Mutations in a minibinder against a Blautia DUF4357 protein

The binder covers a surface of the DUF4357 domain-containing protein from an unclassified Blautia where a helix, a strand and neighboring loops come together, mixing nonpolar side chains with serines, threonines and asparagines. Every structure and effect on binding described here is a computational estimate, plausible but never measured.

Target sequence: MSLEVYLTSKDKSCDAKGTYAERSFIVKKGSRIRLDFANHIRGGNTAKSFRDNPNVVDSDGILLVSCTFTSPSTAAQFVTGRSTNGYTAWHVDRKTTLKTHLSLQEINNVDSNPR

Starting minibinder, 70 residues: DLVKSVEELVEVISRLDAKELKEFLKSQGIEANIEKDSFGKGLDFEFRFKNYSFRVLFDEKGKEIGFLKQ

Folding the sequences together gives this model.
Amino acid sequence: MSLEVYLTSKDKSCDAKGTYAERSFIVKKGSRIRLDFANHIRGGNTAKSFRDNPNVVDSDGILLVSCTFTSPSTAAQFVTGRSTNGYTAWHVDRKTTLKTHLSLQEINNVDSNPR
Amino acid sequence: DLVKSVEELVEVISRLDAKELKEFLKSQGIEANIEKDSFGKGLDFEFRFKNYSFRVLFDEKGKEIGFLKQ
């Protein structure tokens, strides 16, 4: 099962669409990532080789290809250029973070206690 | 046996650590450019298969961070 999620910032430097799946997280082509990244810390330099490739990210910060990551946090750090918890940064809708959504799924998944 | 499709290759590379990917590509006759990433601790693999160029990133422990196909 896959889930569409979003990461936006007030200043529009981040405007990204992602697909969360069982073992992967895709940041979709057309997403805007923040060009002004924190180059002195690990979280700010996540996937820098993708960011520095003009065939992957254009001069306006727009992804020209989809990029697959191993976790929501790695993907969020790529988008934001900062140390970022992806489970709180990615949203399924305006009011619901990925973290909250997954917690609700655990509650609703009661097959382990059948009646 | 040699992988025959891009889809098969993607499934394989999504499951390998850096050492395993290096040996796998060698077994497939795929030449890869391997460089240290911007922190100098992880690895960045670049290689081609059929019509696609691949970049695969690994952290300092050799675990995959992400990849792209273009």

In the starting design, the binder's fourth strand pairs with the target through backbone hydrogen bonds, from binder I65 to target T70 and from binder F67 to target T68. Binder R55, L57 and L68 gather around F50 on the target helix. Each variant is made from and compared with the parent, the best design so far, and all mutations are in the binder.

L57R+F67M+L68F decreases predicted affinity. In the parent, L57 on the third strand rests against target A47 and F50, F67 lies on target T68, and L68 meets target F50, V56 and C67. The variant cannot be placed reliably on the target. A charge or added bulk may suit this nonpolar patch poorly, but the effects of the mutations cannot be separated.

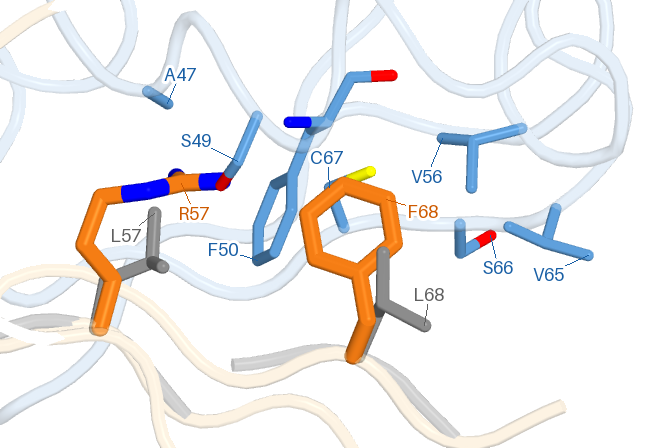
L68F and L57R overlaid on the parent's pose near target A47, S49, F50, V56, V65, S66 and C67, with old side chains gray, new ones orange and target residues blue. Dashes in these pictures mark polar contacts in a single prediction; the description keeps to bonds found in a majority of the models.

With F67L alone, predicted affinity decreases, and the binding mode becomes uncertain. Leucine can make the same backbone hydrogen bond as phenylalanine, so the loss probably lies with the side chain. The aromatic ring may cover target T68 better or help hold the strand extended.

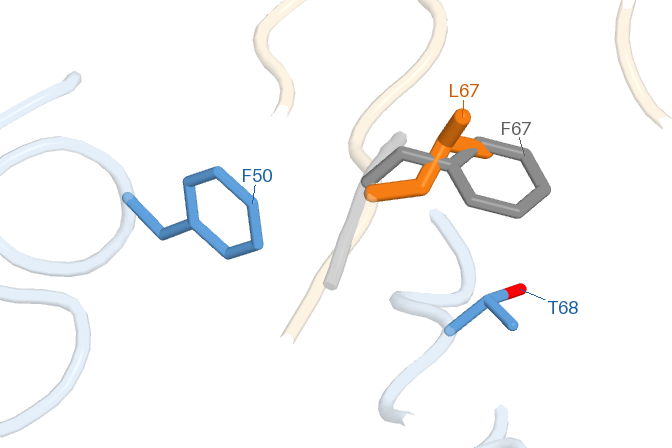
F67L with target F50 and T68.

G66Y lowers predicted affinity. The parent's glycine sits between the paired residues of the fourth strand, just grazing target F50, T68, F69 and T70. No dependable complex emerges with tyrosine, perhaps because a large ring has no room where the chains approach so closely.

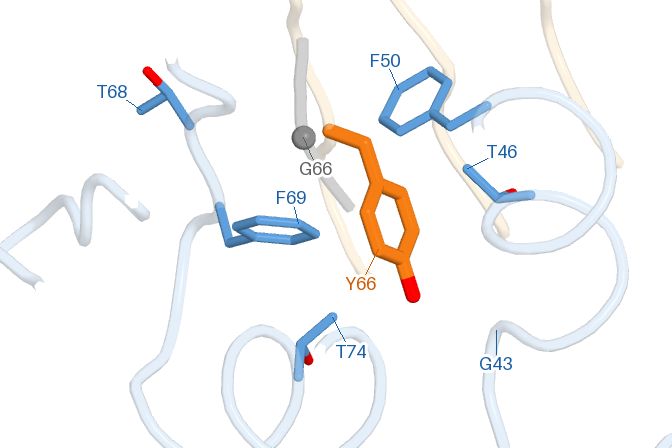
G66Y among target G43, T46, F50, T68, F69 and T74.

D44L greatly increases predicted affinity and becomes the parent. The aspartate, on the second strand, forms a hydrogen bond to target S49, whereas leucine only brushes S49 and F50. Binder L68 also gains contact with target V65. Since leucine itself touches so little, the benefit may come from removing a charge beside the nonpolar patch or from steadying the binder's sheet.

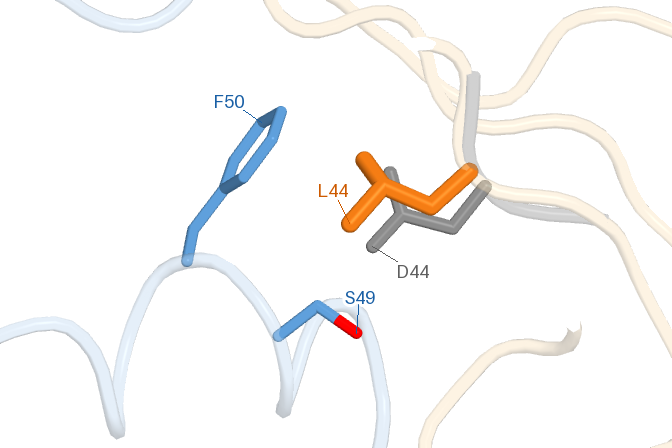
D44L beside target S49 and F50.

For L44P+L57I+F67Y, predicted affinity decreases sharply. These positions face target S49 and F50, A47 and F50, and T68, respectively, and the variant's own contacts are unresolved. Proline lacks a backbone amide hydrogen and often disrupts strands, which makes L44P a reasonable suspect, although it is not tested alone.

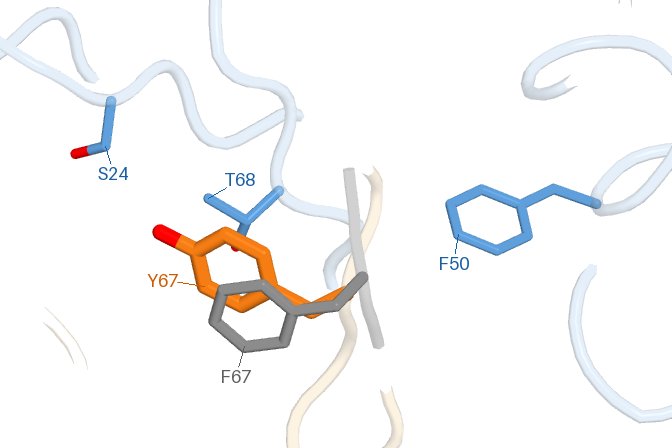
F67Y with target S24, F50 and T68.

R55Y causes a large decrease in predicted affinity. In the current parent, this third-strand arginine lies at the fringe of target F50, N53 and V56, while tyrosine keeps only a glancing contact with F50. So small a change in contacts does not explain the size of the loss.

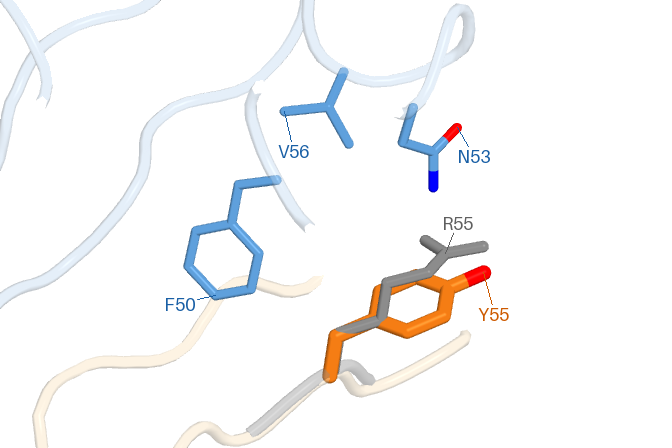
R55Y near target F50, N53 and V56.

With Q70G, predicted affinity falls steeply. The binder's terminal glutamine forms a hydrogen bond to the backbone of target N55 and leans on target V65. Glycine removes the side chain and leaves no well-defined complex, suggesting that glutamine secures this end of the strand.

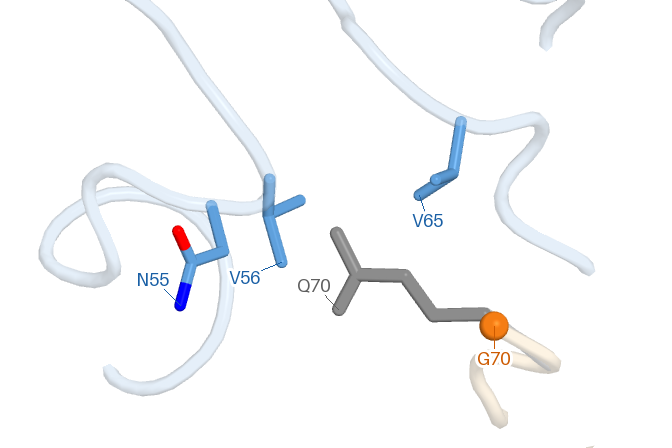
Q70G with target N55, V56 and V65.

L57N strongly decreases predicted affinity. Asparagine is close to leucine in size, but it brings a polar amide to the position that covers target A47 and F50, whose side chains offer no hydrogen-bond partner. The variant's placement is unreliable, consistent with a need for nonpolar contact here.

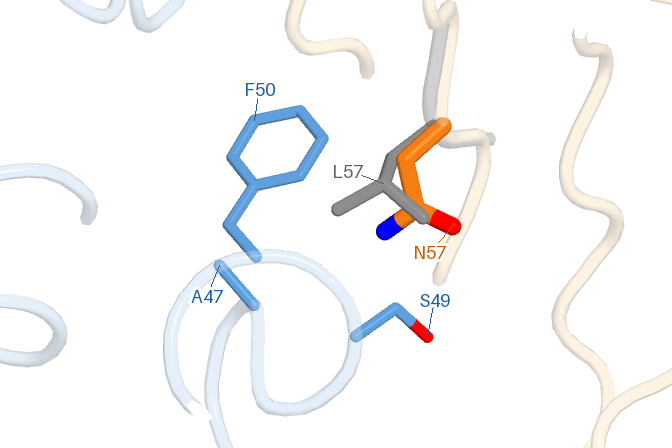
L57N overlaid on the parent's pose, with target A47, S49 and F50.

S38H+I65Q+F67N produces a large drop in predicted affinity, with no trustworthy binding geometry. In the parent, loop residue S38 contacts target K48, while I65 and F67 pair with target T70 and T68. Polar replacements may weaken the pairing strand, and the ring at position 67 is lost, but no single mutation can be blamed.

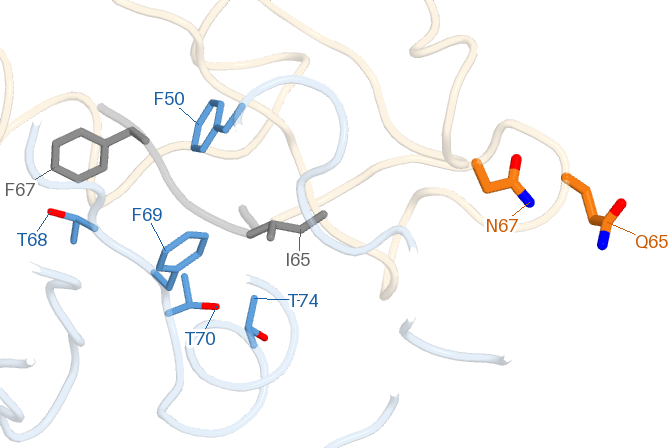
I65Q and F67N overlaid on the parent's pose, with target F50, T68, F69, T70 and T74.

Predicted affinity decreases with R55V. Valine sits more snugly against target F50 than arginine does, yet binder L68 loses contact with target V65 and C67, and binder Q70 with target V65. The local gain appears to come at the expense of the fourth strand's fit.

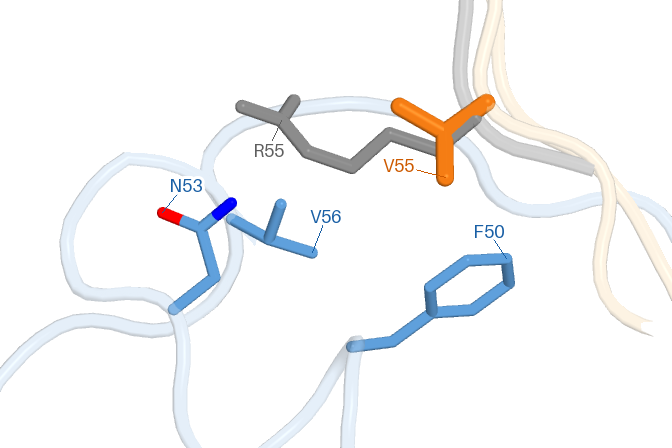
R55V near target F50, N53 and V56.

I65Q+G66H+F67W lowers predicted affinity by a wide margin. It replaces the stretch that runs along target T68, F69 and T70, and the new contacts cannot be assigned with confidence. Crowding at position 66 would agree with the G66Y result, though the flanking mutations may also contribute.

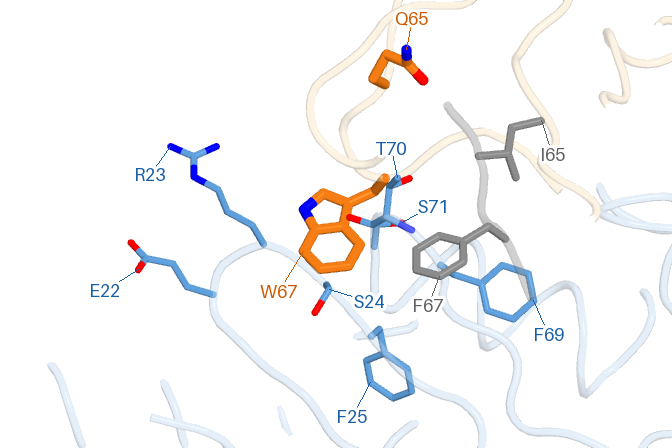
F67W and I65Q overlaid on the parent's pose, with target E22, R23, S24, F25, F69, T70 and S71.

For F39W+L44M+Q70K, predicted affinity decreases greatly. The parent's F39 reaches from a loop to target N45, L44 borders target S49 and F50, and Q70 engages target N55 and V65. The variant has no settled position on the target. Loss of the glutamine is a plausible cause, given Q70G, but is not isolated here.

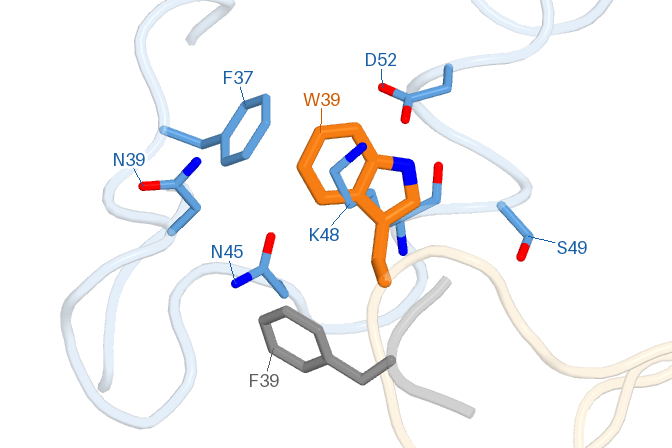
F39W overlaid on the parent's pose, with target F37, N39, N45, K48, S49 and D52.

Q70L sharply decreases predicted affinity and leaves the complex poorly defined. Leucine could in principle still lie against target V65, but its side chain cannot form a hydrogen bond to the backbone of target N55. Together with Q70G, this points to a role for the glutamine's amide beyond filling space.

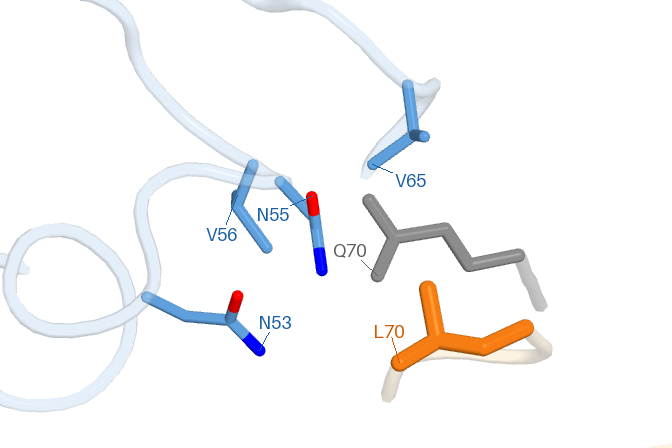
Q70L with target N53, N55, V56 and V65.

K69V brings a large decrease in predicted affinity. The lysine, on the fourth strand, makes only marginal contact with target V65, and the variant yields no reliable arrangement to compare. Valine generally suits strands, and the contacts leave this result unexplained.

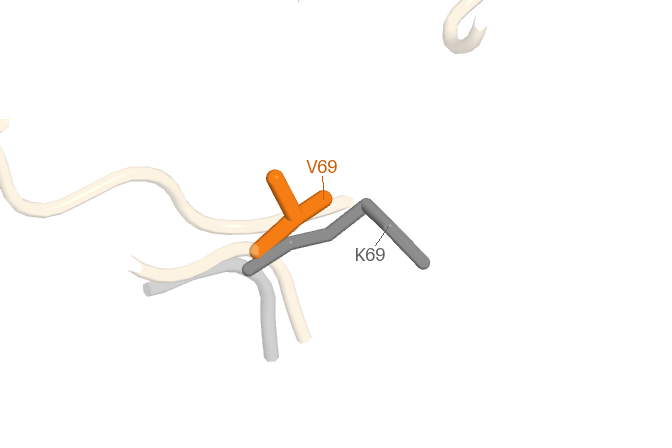
K69V overlaid on the parent's pose, with no target residue close enough to be drawn.

With E64L, predicted affinity increases greatly, and the mutation joins D44L in the parent. Both side chains rest on target T70 from the loop just before the fourth strand. Leucine may suit the threonine's methyl group better and cost less to remove from water than a carboxylate. Binder I65 loses a hydrogen bond to T70, although their backbone pairing persists.

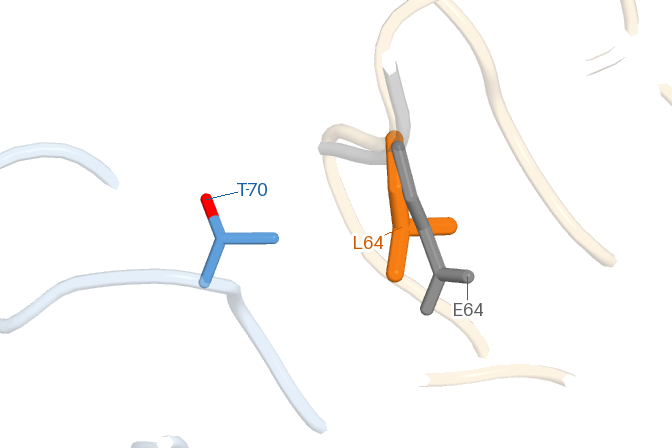
E64L beside target T70.

I65V+F67Y+K69Y increases predicted affinity, and all three mutations are kept. The contacts are essentially unchanged: binder V65 pairs with target T70, Y67 pairs with and covers target T68, and Y69 only skims target V65. Valine and tyrosine both favor strands and may support this segment, but the contacts do not account for the gain, and no one mutation can be credited.

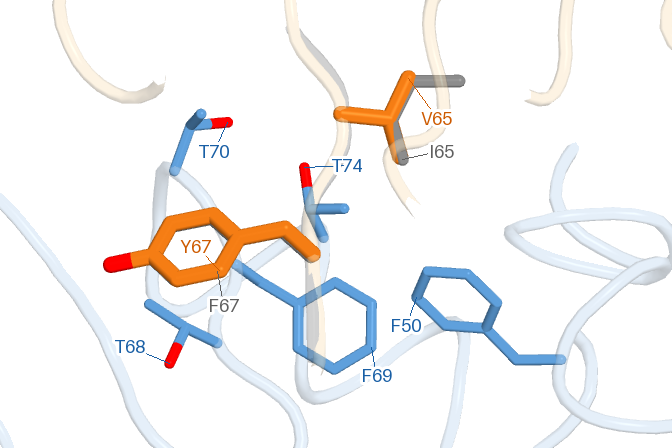
I65V and F67Y with target F50, T68, F69, T70 and T74.

The best design overall carries D44L+E64L+I65V+F67Y+K69Y. Its predicted affinity is far higher than that of the starting design, and its interface is modelled with confidence.

Its sequence is: DLVKSVEELVEVISRLDAKELKEFLKSQGIEANIEKDSFGKGLLFEFRFKNYSFRVLFDEKGKLVGYLYQ

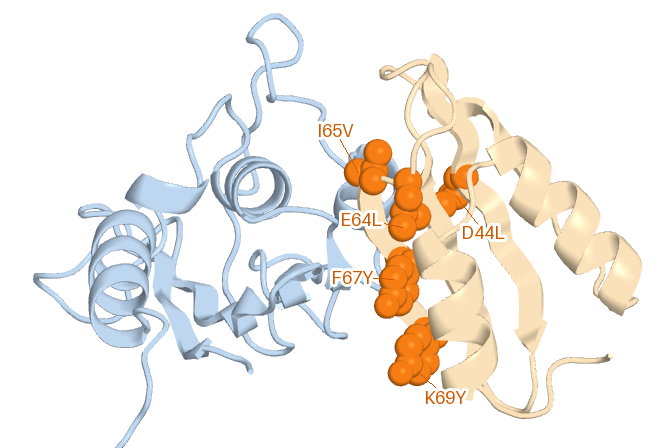
The whole final complex, with the target pale blue, the binder pale orange and the side chains that differ from the start as orange spheres.

Against this target, the predictions favor a binder strand that pairs through positions 65 and 67 with the backbone of target T70 and T68. The better designs have a beta-branched residue at 65, glycine at 66, and phenylalanine or tyrosine at 67. Nonpolar side chains cover the adjoining patch, with binder L57 on target A47 and F50, and binder L68 on target F50, V56, V65 and C67. Binder Q70 supplies a hydrogen bond to the backbone of target N55, while binder F39, never varied alone, lies against target N39, N45 and K48.

The largest predicted gains come from leucine in place of the acidic residues at binder positions 44 and 64. That preference does not extend to every polar position, since R55 fares better than tyrosine or valine, K69 better than valine, and Q70 better than leucine or glycine. Within the main contact area, the predictions favor avoiding a polar side chain at 57, a bulky one at 66, and loss of the aromatic ring at 67.